# Designing a minibinder against a *Bradyrhizobium* cupin

The target is a cupin from *Bradyrhizobium*, and the sequence used here may be one domain of it.

Target sequence: MPPGPGPALHRHPYAETFIVLEGRVRFTIEGRDVEAGAGSVVVAPAHAAHTFSNPGPGRLLQVDIHASDRFVTEWLVPEAERPQGQVAAPRETKA

Starting binder: SSKKLKKLMKKPFKVKVKGKTFIAYPIIWKNPDDDVDDDDDDGIAISFEVFIPDESLIKKFIDAFAKVLKKNGIYMSFYEIEVPQ

Backbone model:
């Protein structure tokens, strides 16, 4: 379970780019912690284990760009700790 | 503003970059006792998930956001995390 609001630890076979729009975010990427604020661009390279959370104060707003046409995720936590009821971004949207 | 973000959180929306359309999917991360529907900011994270397989378009997408943030006095800073290979 992540300690704050955010996904469980995971990785993708592609790079993910995070653009922080408002607030602050704490990333853990390959065991390295990075805390960043609005205007920051953080890149988790392909295959890098990562998670993030909102350390506060206030809300975190960010854009997460997947270098892929599909959501592909390897969860790195036991199945019982994977997000339940939180929707990973749908791969498909009906226009 | 807050009202615009609440509207965007209700459904995916389209983003155009260089004549191509990408879809942004809102995901809300919150502690169980938080209320997303008001302006309770503490402990809430909202991520807009975008899928852009062409890396050259990712850079253009970021450039577009850089302009928006600059108009609001926010300047981009880049962090790249090294991963042992």
């Amino acid at each position: 379970m992540p300690p704050g609001p955010g996904p469980a630890l995971h990785r993708h076979p592609y790079a993910e780019t995070f653009i922080v729009l408002e607030g602050r975010v704490r990333f853990t990427i390959e065991g390295r912690d990075v805390e960043a604020g609005a205007g920051s661009v953080v890149v988790a390279p392909a295959h890098a284990a990562h998670t993030f959370s909102n350390p506060g104060p206030g809300r975190l707003l960010q854009v997460d760009i997947h270098a892929s046409d599909r959501f592909v995720t390897e969860w790195l936590v036991p199945e019982a700790e994977r997000p339940q009821g939180q929707v990973a971004a749908p791969r498909e949207t009906k226009a | 503003s807050s009202k615009k973000l609440k509207k965007l959180m209700k459904k995916p929306f389209k983003v155009k970059v260089k004549g191509k359309t990408f879809i942004a999917y809102p995901i809300i991360w919150k502690n169980p006792d938080d209320d997303v529907d008001d302006d309770d900011d503490d402990g809430i994270a909202i991520s807009f998930e975008v899928f852009i397989p062409d890396e050259s378009l990712i850079k253009k997408f970021i450039d577009a956001f850089a302009k928006v943030l600059k108009k609001n006095g926010i300047y981009m800073s880049f962090y790249e995390i090294e991963v042992p290979q």

Nobody has measured binding for any of these designs; the complexes and the effects described below all come from a structure prediction model.

## Strand 3 and the loop that follows it

The first design changes the starting binder at four places: Phe48Asp in the middle of strand 3, Pro53Arg in the loop just after it, and Ser77Met and Val83Ala in the C-terminal loop. The modelled interface deteriorates badly, so the starting binder remains the running best. In that binder, the backbone of Phe48 pairs with the target's Gln62 and Asp64, while Pro53 rests against the target's Ser68 and Asp69. With the four changes, the model no longer settles on a believable placement, so there are no new contacts to compare. One plausible factor is the negative charge that Asp48 brings close to the target's nonpolar Val63, but the changes came together and none can be singled out.

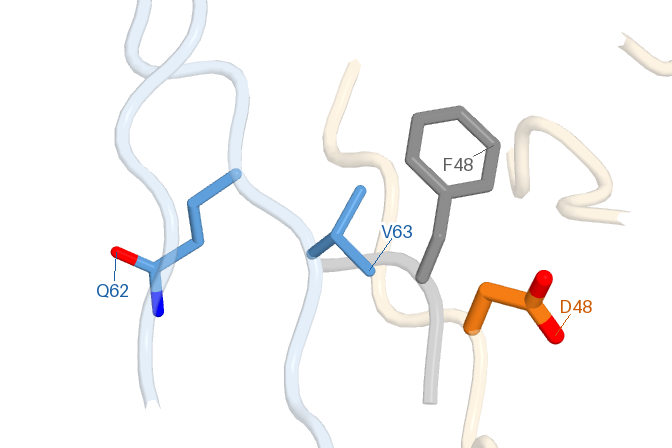
Phe48Asp beside the target's Gln62 and Val63, with the old side chain in gray, the new one in orange and the target's residues in blue. Dashes in these pictures mark polar contacts in a single prediction; only those that persist from model to model count as bonds in the text.

The next design returns to the starting binder and combines Asn31Tyr, in the loop after strand 2, with Pro53Asp, Ser77Glu and Ile81Glu. Predicted binding is about the same, and the running best stays in place. Tyr31 now lies against the target's Gly4 and Pro5, where Asn31 made only slight contact with Pro5. Asp53 keeps Ser68 but puts a negative charge near the target's Asp69, which is also negative. Glu77 grazes Ala38 and Gly39, and Glu81 touches nothing steadily. Elsewhere, the binder's Phe78 gains the target's Ile19 while Tyr25 loses Pro90. The larger contact at residue 31 may offset the repulsion at residue 53, though the model cannot separate the two.

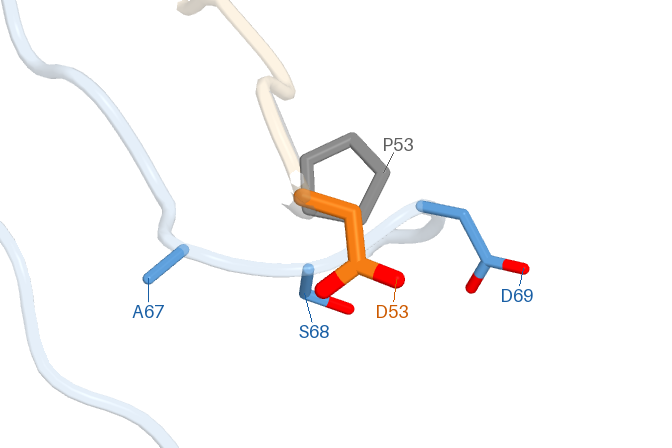
Pro53Asp beside the target's Ala67, Ser68 and Asp69.

Phe48Arg comes next, together with Phe61Arg and Phe65Ile on helix 2 and Val83Ser in the C-terminal loop. This combination is predicted to destabilize the complex severely, and the starting binder is kept. Before the changes, Phe61 lightly touches the target's Val63 and Ile65, and Phe65 packs against Leu21 and Val63. Afterwards the model again finds no placement it trusts. The likely difficulty is that two arginines carry positive charge into a largely nonpolar region, although Phe65Ile and Val83Ser are also present.

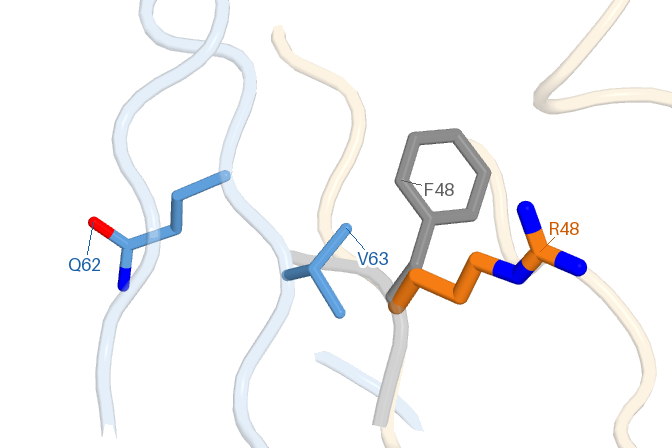
Phe48Arg beside the target's Gln62 and Val63.

## Residue 29 and the target's proline-rich loop

Another design built on the starting binder carries Trp29Tyr on strand 2, Val50Ile on strand 3, and Tyr75Trp and Glu82Ala in the C-terminal loop. The model sees essentially no difference in binding, so nothing is carried forward. Tyr29 still covers the target's Pro5, Gly6, Pro7 and Phe52, and gives up only Gln86. Ile50 keeps its backbone pairing with Asp64 and His66 and adds contact with Val63. Residues 75 and 82 have no steady contact in either version, while the binder's Asp41 no longer packs against Arg59. Tyrosine is smaller than tryptophan but still aromatic, which probably explains why it holds most of the same surface.

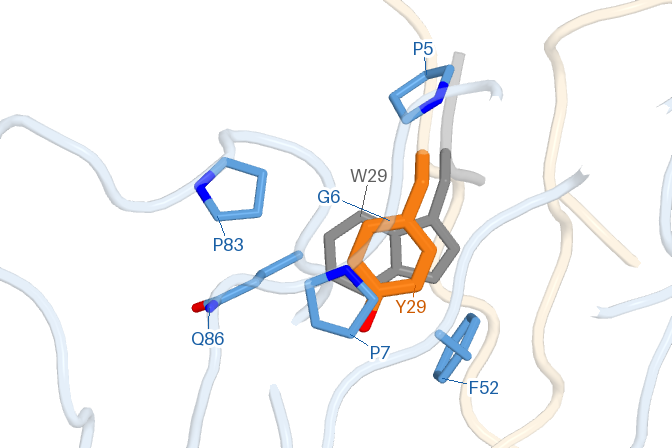
Trp29Tyr beside the target's Pro5, Gly6, Pro7, Phe52, Pro83 and Gln86.

Trp29Asn then appears with Asp41Tyr in the loop before strand 3, Val50Lys and Glu82Trp. Predicted binding is far weaker, and the starting binder stays the reference. The whole binder shifts on the target. Asn29 only grazes Gln86, having lost the prolines and Phe52. Tyr41 gives up Asp41's salt bridge with Arg59 for slight contact with Met1 and Leu61, and Lys50 loses the backbone pairing with Asp64 and His66. Trp82 does gain the target's Val41 and Val43. Losing contacts at three positions at once is the likely problem, but the share of each is unknown.

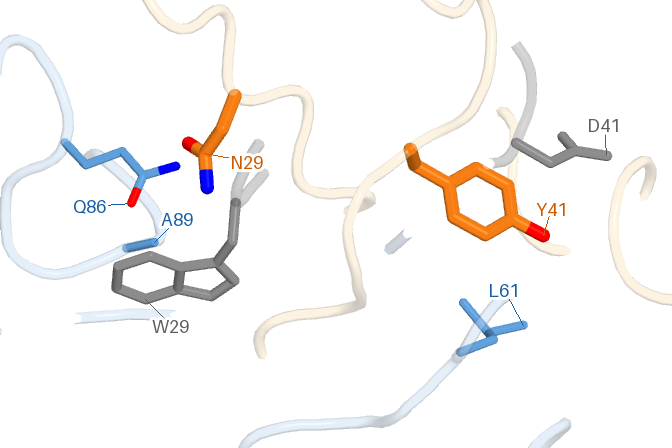
Trp29Asn and Asp41Tyr beside the target's Leu61, Gln86 and Ala89, with the old binder laid onto the new pose.

The following design joins Leu5Pro on helix 1, Phe48Val and Ile52Leu on strand 3, and Phe65Tyr on helix 2. The modelled interface deteriorates, so these changes are dropped. Yet many contacts look sound. Val48 and Leu52 keep their backbone pairings, and Val48 adds the target's Val63. Tyr65 reaches Ile19, Leu21, Gly39 and Val41, and its side chain hydrogen-bonds to the backbone of Val20 and Gly39. On the other side, Trp29 loses Phe52, Asp41 loses its salt bridge with Arg59, and the binder's Ile62 loses Ile19. With gains and losses this mixed, the contacts do not settle the cause.

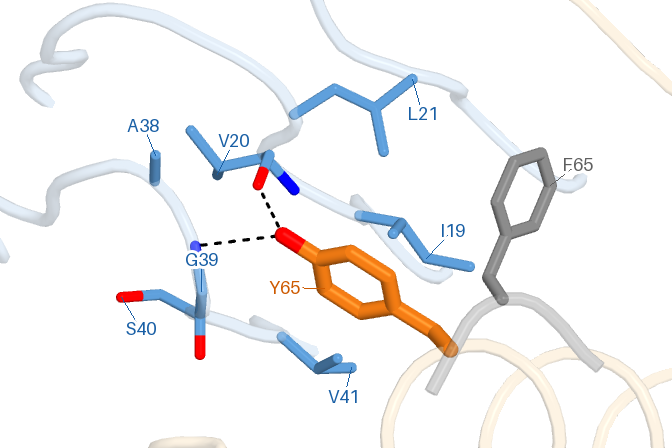
Phe65Tyr beside the target's Ile19, Val20, Leu21, Ala38, Gly39, Ser40 and Val41.

Trp29Tyr returns in a design that also has Ile28Val beside it on strand 2, Asp41Tyr, and Ile46Leu on strand 3. This time predicted binding is stronger, and all four changes pass into the new running best. Tyr29 keeps every contact Trp29 had: Pro5, Gly6, Pro7, Phe52 and Gln86. Leu46 keeps both its packing on Leu61 and its backbone pairing with Leu60 and Gln62. Val28 makes only slight contact, as Ile28 did. Tyr41 replaces a salt bridge with a light touch on Gly58 and Arg59. The contacts barely change overall, so they do not account for the improvement.

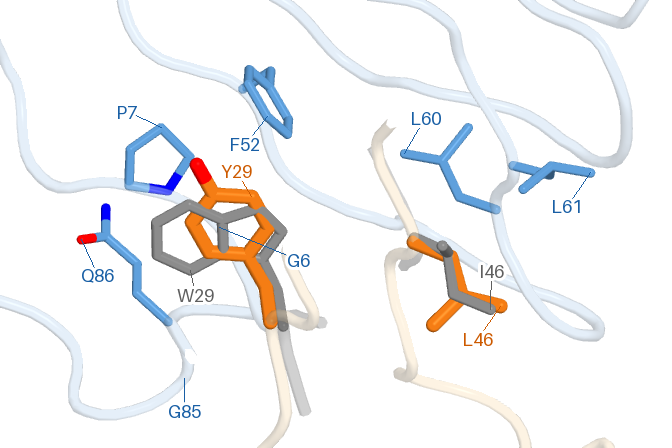
Trp29Tyr and Ile46Leu beside the target's Gly6, Pro7, Phe52, Leu60, Leu61, Gly85 and Gln86.

## Strand 3 along the target's edge

From this new reference, one design changes Ser1Lys at the N-terminus, Gly43Val in the loop before strand 3, Phe48Ile, and Tyr79Thr in the C-terminal loop. The complex is predicted to be much less stable, and the running best is unchanged. Ile48 keeps the backbone pairing with Gln62 and Asp64 but trades the target's Leu61 for Val63. Thr79 even gains backbone pairing with Gly39 and Val41. Val43, however, loses Gly43's slight contact with Pro5 and Asn54. Nearby, Asp42 loses its hydrogen bond to the backbone of Gly58, and Tyr29 lets go of Pro7 and Phe52. Valine's extra bulk may disturb this loop, though Phe48Ile could contribute as well.

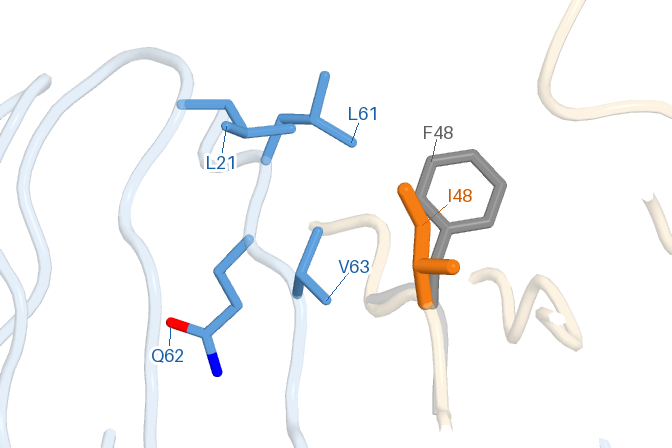
Phe48Ile beside the target's Leu21, Leu61, Gln62 and Val63.

Next, Ile44Val at the start of the strand 3 region is combined with Ser47Thr and Phe48Gly on the strand and Val68Phe on helix 2. Binding is predicted to be about level with the running best, which is retained. The binder shifts, and Val44 loses its backbone hydrogen bonds to Asn54 and Leu60. Thr47 packs against Gln62. Gly48 gives up Leu61 but keeps its backbone pairing, while Phe68 touches nothing steadily. New contacts appear on helix 1 and just after it: Ser2 hydrogen-bonds to the target's Glu22, and Leu5 and Met9 reach Leu21. These may compensate for what the strand loses.

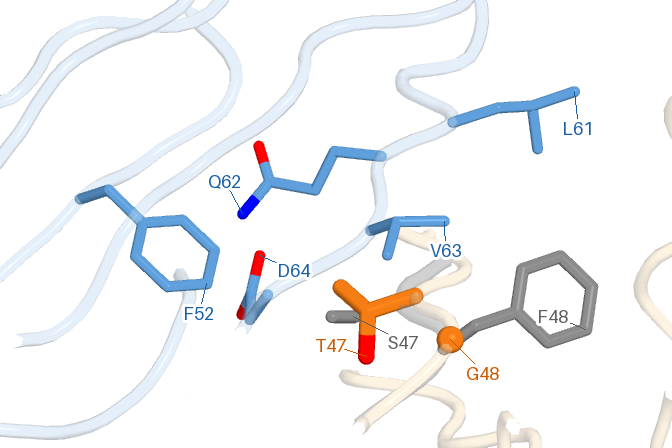
Phe48Gly and Ser47Thr beside the target's Phe52, Leu61, Gln62, Val63 and Asp64.

Asn31Leu, Gly43Ala, Ile44Val and Phe51Gln, the last near the end of strand 3, make up the next design. The model again predicts no real change, and the running best stands. Leu31 packs against Gly4 and Pro5, Ala43 touches the target as lightly as glycine did, and Val44 keeps its backbone bonds to Asn54 and Leu60. Gln51 gives up His66 and Pro90, holds Arg70 and Phe71, and adds Asp69. Glutamine loses the aromatic ring, but its polarity probably suits the charged Asp69 and Arg70.

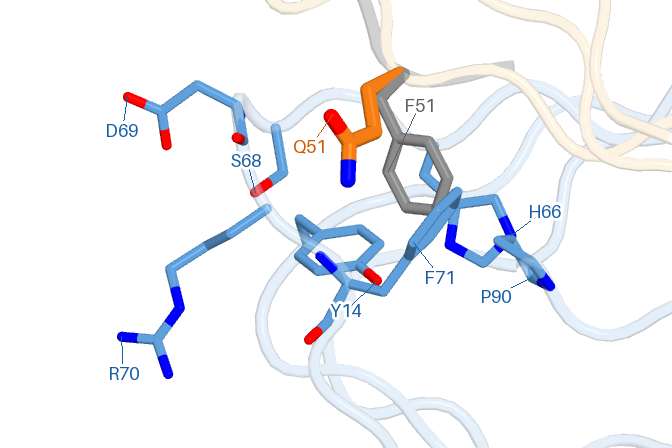
Phe51Gln beside the target's Tyr14, His66, Ser68, Asp69, Arg70, Phe71 and Pro90.

## Strand 2 and helix 2

Tyr29Ile is tested alongside Ser2Val on helix 1, Pro53Ile after strand 3, and Phe65Tyr. Predicted binding falls sharply, and none of the four is kept. Ile29 still packs against Pro5, Gly6 and Phe52 but loses Pro7 and Gln86. Ile53 holds Ser68 and Asp69 just as proline did. Tyr65 exchanges Val63 for Leu21, and Val2 no longer brushes Arg59. The binder also shifts, costing Met76 its contact with Leu21 and Ile52 its backbone bond with Ser68. These losses seem too modest to explain so large a drop.

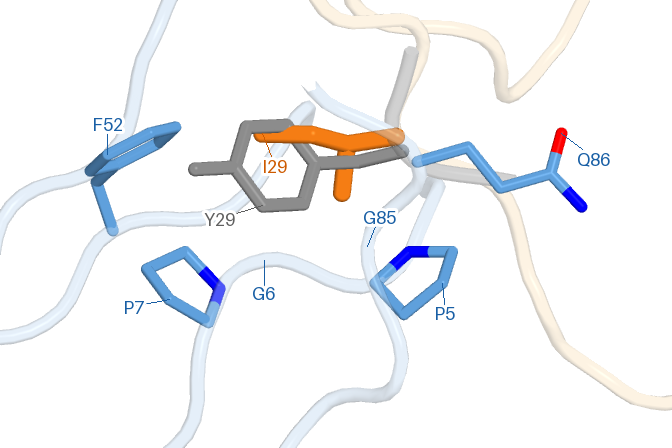
Tyr29Ile beside the target's Pro5, Gly6, Pro7, Phe52, Gly85 and Gln86.

A further design brings together Tyr25Ile on strand 2, Phe48Tyr, Phe61Leu on helix 2, and Phe78Leu in the C-terminal loop. It is predicted to bind less well, and the running best holds. Ile25 loses the target's Pro90. Tyr48 keeps its backbone pairing but swaps Leu61 for Val63, the binder's Leu61 still packs against Ile65, and Leu78 gains Val41. As the binder shifts, Ile62 comes away from Ile19 and Met76 from Leu21. Losing those nonpolar contacts probably matters, but no single change can be blamed.

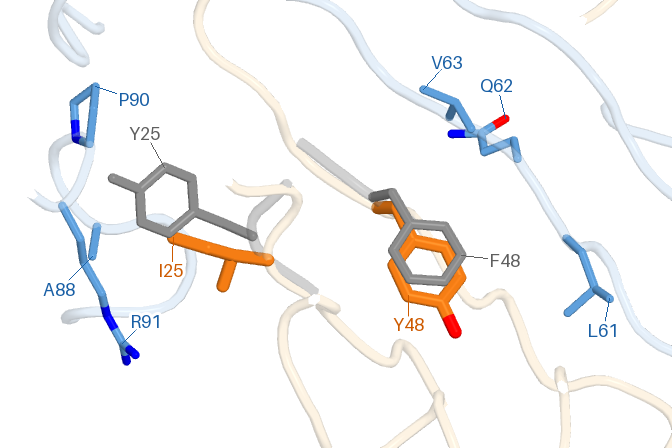
Phe48Tyr and Tyr25Ile beside the target's Leu61, Gln62, Val63, Ala88, Pro90 and Arg91.

Tyr29Val follows, with Ile44Leu, Leu69Phe on helix 2, and Pro84Lys near the C-terminus. The modelled interface is weaker, and the changes are set aside. Val29 reaches only Pro5, out of the five residues that Tyr29 covers. Leu44 keeps its backbone bonds, and Phe69 stays against Leu21. Lys84 loses the contact Pro84 had with the target's Val42, perhaps because a charged side chain is poorly matched to a nonpolar one. The binder has shifted too, so the cause remains shared.

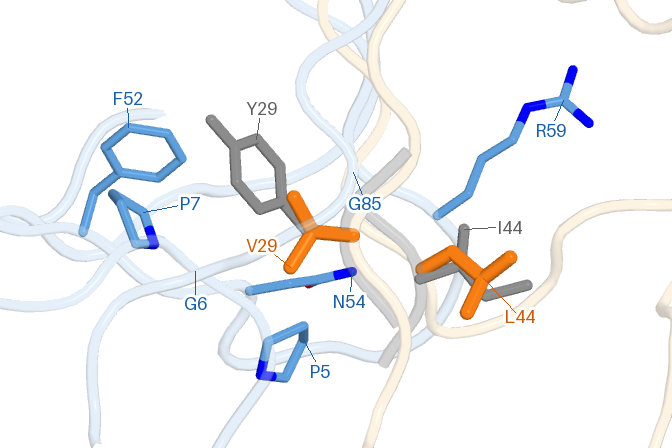
Tyr29Val and Ile44Leu beside the target's Pro5, Gly6, Pro7, Phe52, Asn54, Arg59 and Gly85.

In the next design, Tyr29Gln and Asn31Asp sit near the proline-rich loop, with Ile52Val on strand 3 and Tyr79Val in the C-terminal loop. Predicted binding hardly moves, and the running best is left as it is. Gln29 only skims Pro5, and Asp31 has no steady contact. Val52 keeps Ile65 and the pairing with His66 but loses Ser68. In return, Val79 forms backbone pairing with Gly39, Leu46 packs against Arg59, and Ser47 against Gln62. These gains elsewhere may cover the loss at residue 29.

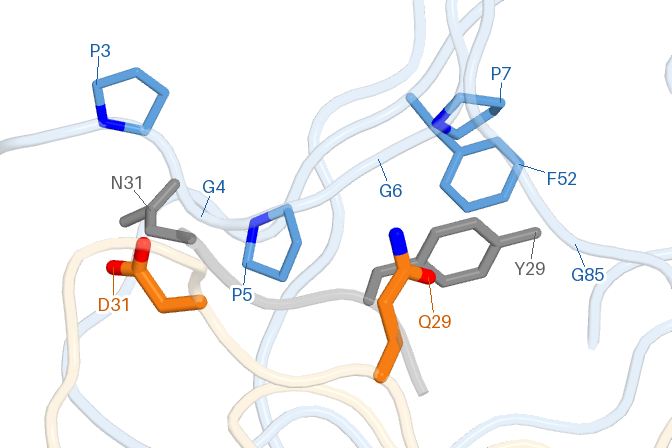
Tyr29Gln and Asn31Asp beside the target's Pro3, Gly4, Pro5, Gly6, Pro7, Phe52 and Gly85.

Leu5Glu on helix 1 is then joined by Lys30Val after strand 2, Phe48Gln and Phe65Ile. The model predicts a large loss of binding, so the running best survives. Glu5 loses both Arg59 and Leu61. Gln48 keeps its backbone pairing and trades Leu61 for Val63, Ile65 trades Val63 for Ile19, and Val30 only grazes the target. The binder shifts, and Tyr29 loses Pro5. A charged glutamate is a poor match for the nonpolar Leu61, which may be part of the reason.

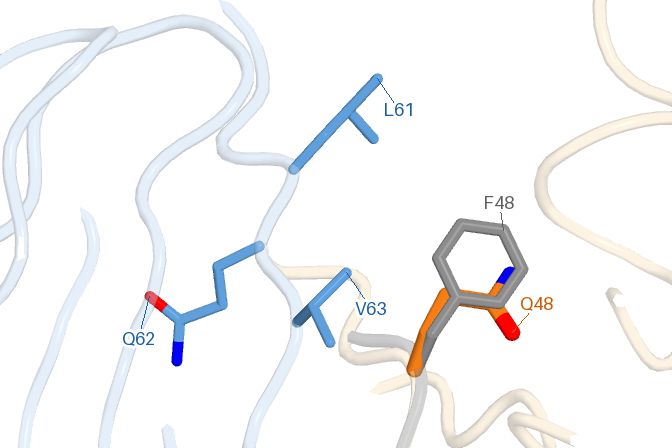
Phe48Gln beside the target's Leu61, Gln62 and Val63.

## The loop before strand 3 and the C-terminal loop

Ile44Val and Ser47Thr come back together, now with Tyr75Asp and Ile81Val in the C-terminal loop. Predicted binding is stronger, and all four changes join the running best. Val44 keeps its backbone bonds to Asn54 and Leu60 and adds packing on Arg59. Thr47 packs against Phe52 and Gln62, where Ser47 had only slight contact. Val81 packs on Ser40 and pairs through its backbone with Val41, while Asp75 touches nothing steadily. Ser2 also bonds to Glu22, and Met9 reaches Leu21 and Leu61. The wider contact is a reasonable explanation, though its parts cannot be ranked.

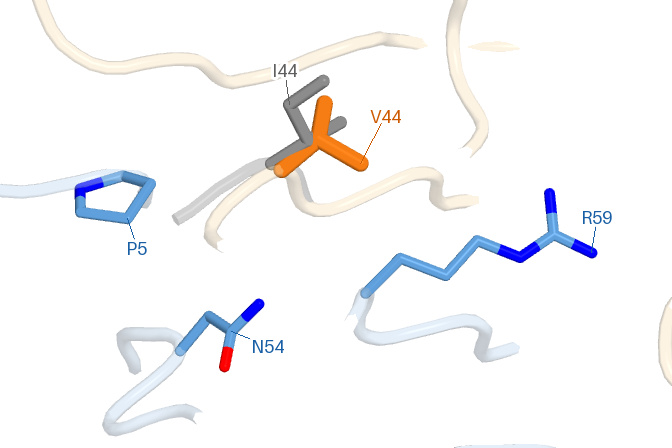
Ile44Val beside the target's Pro5, Asn54 and Arg59.

On this updated binder, Phe13Leu on strand 1 is combined with Lys30Tyr, Tyr41Gln and Ala45Leu at the start of strand 3. The predicted effect is neutral, and the running best is not replaced. Tyr30 packs against Gly4 and Pro5, and Leu45 extends from Leu60 to Phe52 and Gln62. Gln41 touches Gly58 and Arg59 as lightly as tyrosine did, and Leu13 has no steady contact. Meanwhile Asp40 loses its salt bridge with Arg59, and Tyr29 loses Pro5. The added nonpolar contact may simply be offset by the lost charge pairing.

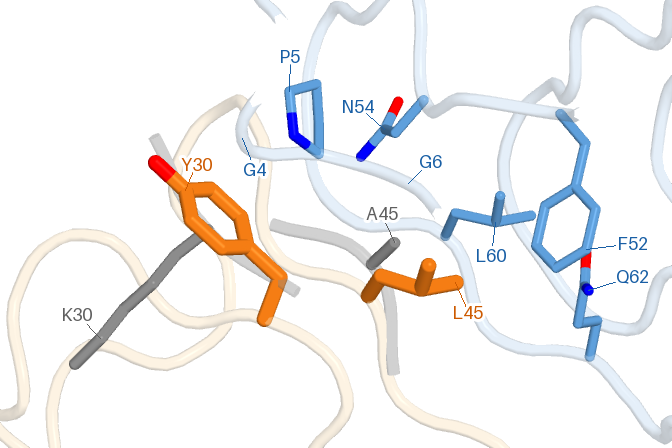
Ala45Leu and Lys30Tyr beside the target's Gly4, Pro5, Gly6, Phe52, Asn54, Leu60 and Gln62.

The last design has Ser2Met on helix 1, Phe51Leu and Ile52Tyr on strand 3, and Met76Arg in the C-terminal loop. It is predicted to destabilize the complex strongly, and its changes are discarded. Met2 swaps the hydrogen bond to Glu22 for packing on Arg59. Leu51 loses His66, and Tyr52 loses its backbone bond with Ser68. Arg76 gives up packing on Leu21 and Gly39, though its side chain bonds to the backbone of Leu21. Leu5 and Met9 also come away from Leu61. Weaker nonpolar contact around Leu21 and Leu61 is a likely contributor.

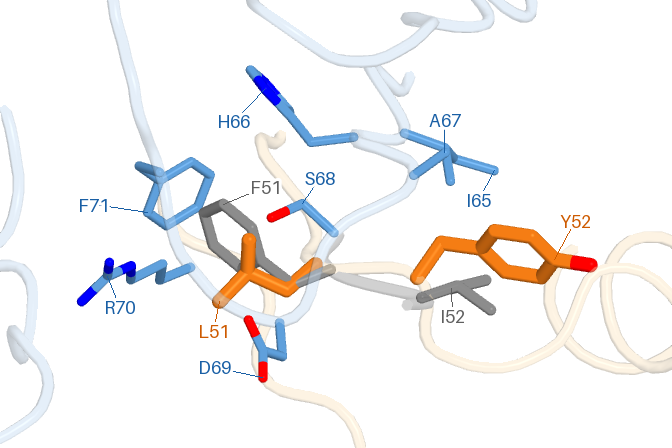
Phe51Leu and Ile52Tyr beside the target's Ile65, His66, Ala67, Ser68, Asp69, Arg70 and Phe71.

The overall best is therefore the binder carrying Ile28Val, Trp29Tyr, Asp41Tyr, Ile44Val, Ile46Leu, Ser47Thr, Tyr75Asp and Ile81Val, with stronger predicted binding than the start.

Final binder: SSKKLKKLMKKPFKVKVKGKTFIAYPIVYKNPDDDVDDDDYDGVALTFEVFIPDESLIKKFIDAFAKVLKKNGIDMSFYEVEVPQ

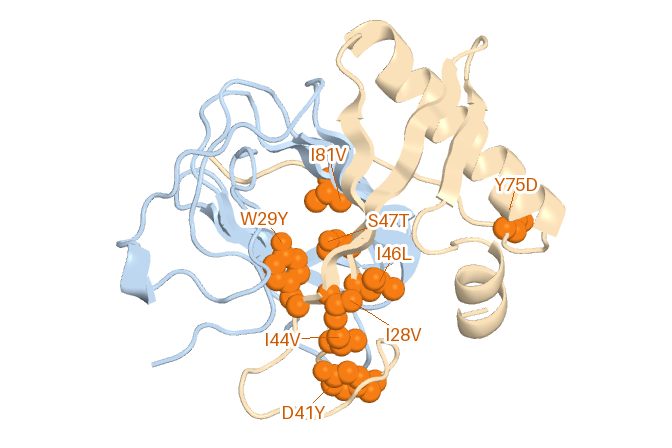
The whole final complex, with the target in pale blue, the binder in pale orange and the side chains that differ from the start as orange spheres.

## What this target wants from a binder

The predictions favor a binder strand, residues 44 to 52, that pairs through its backbone with the target from Asn54 to Ser68. Along it, valine at 44, leucine at 46 and threonine at 47 belong to the best design. Position 48 is best left as phenylalanine: glycine is tolerated in one combination, but every other replacement appears in a design predicted to be worse. At 51, phenylalanine or glutamine is acceptable.

Behind the strand, Phe61, Ile62 and Phe65 cover the target's Ile19, Leu21, Val63 and Ile65. They call for nonpolar side chains, and both tyrosine and isoleucine at 65 occur only in weaker designs. Leu5 and Met76 extend this nonpolar contact.

Against the target's proline-rich loop, an aromatic residue at 29 looks safest, although glutamine is once tolerated. Position 43 should stay small, as glycine or alanine. Valine at 81 adds contact with Ser40 and Val41.

What to avoid is charge facing the nonpolar surface, as in the designs with arginine at 48 and 61, and combinations that cost the strand its backbone pairing. Because changes were always made in fours, these are leanings to test one at a time, not settled rules.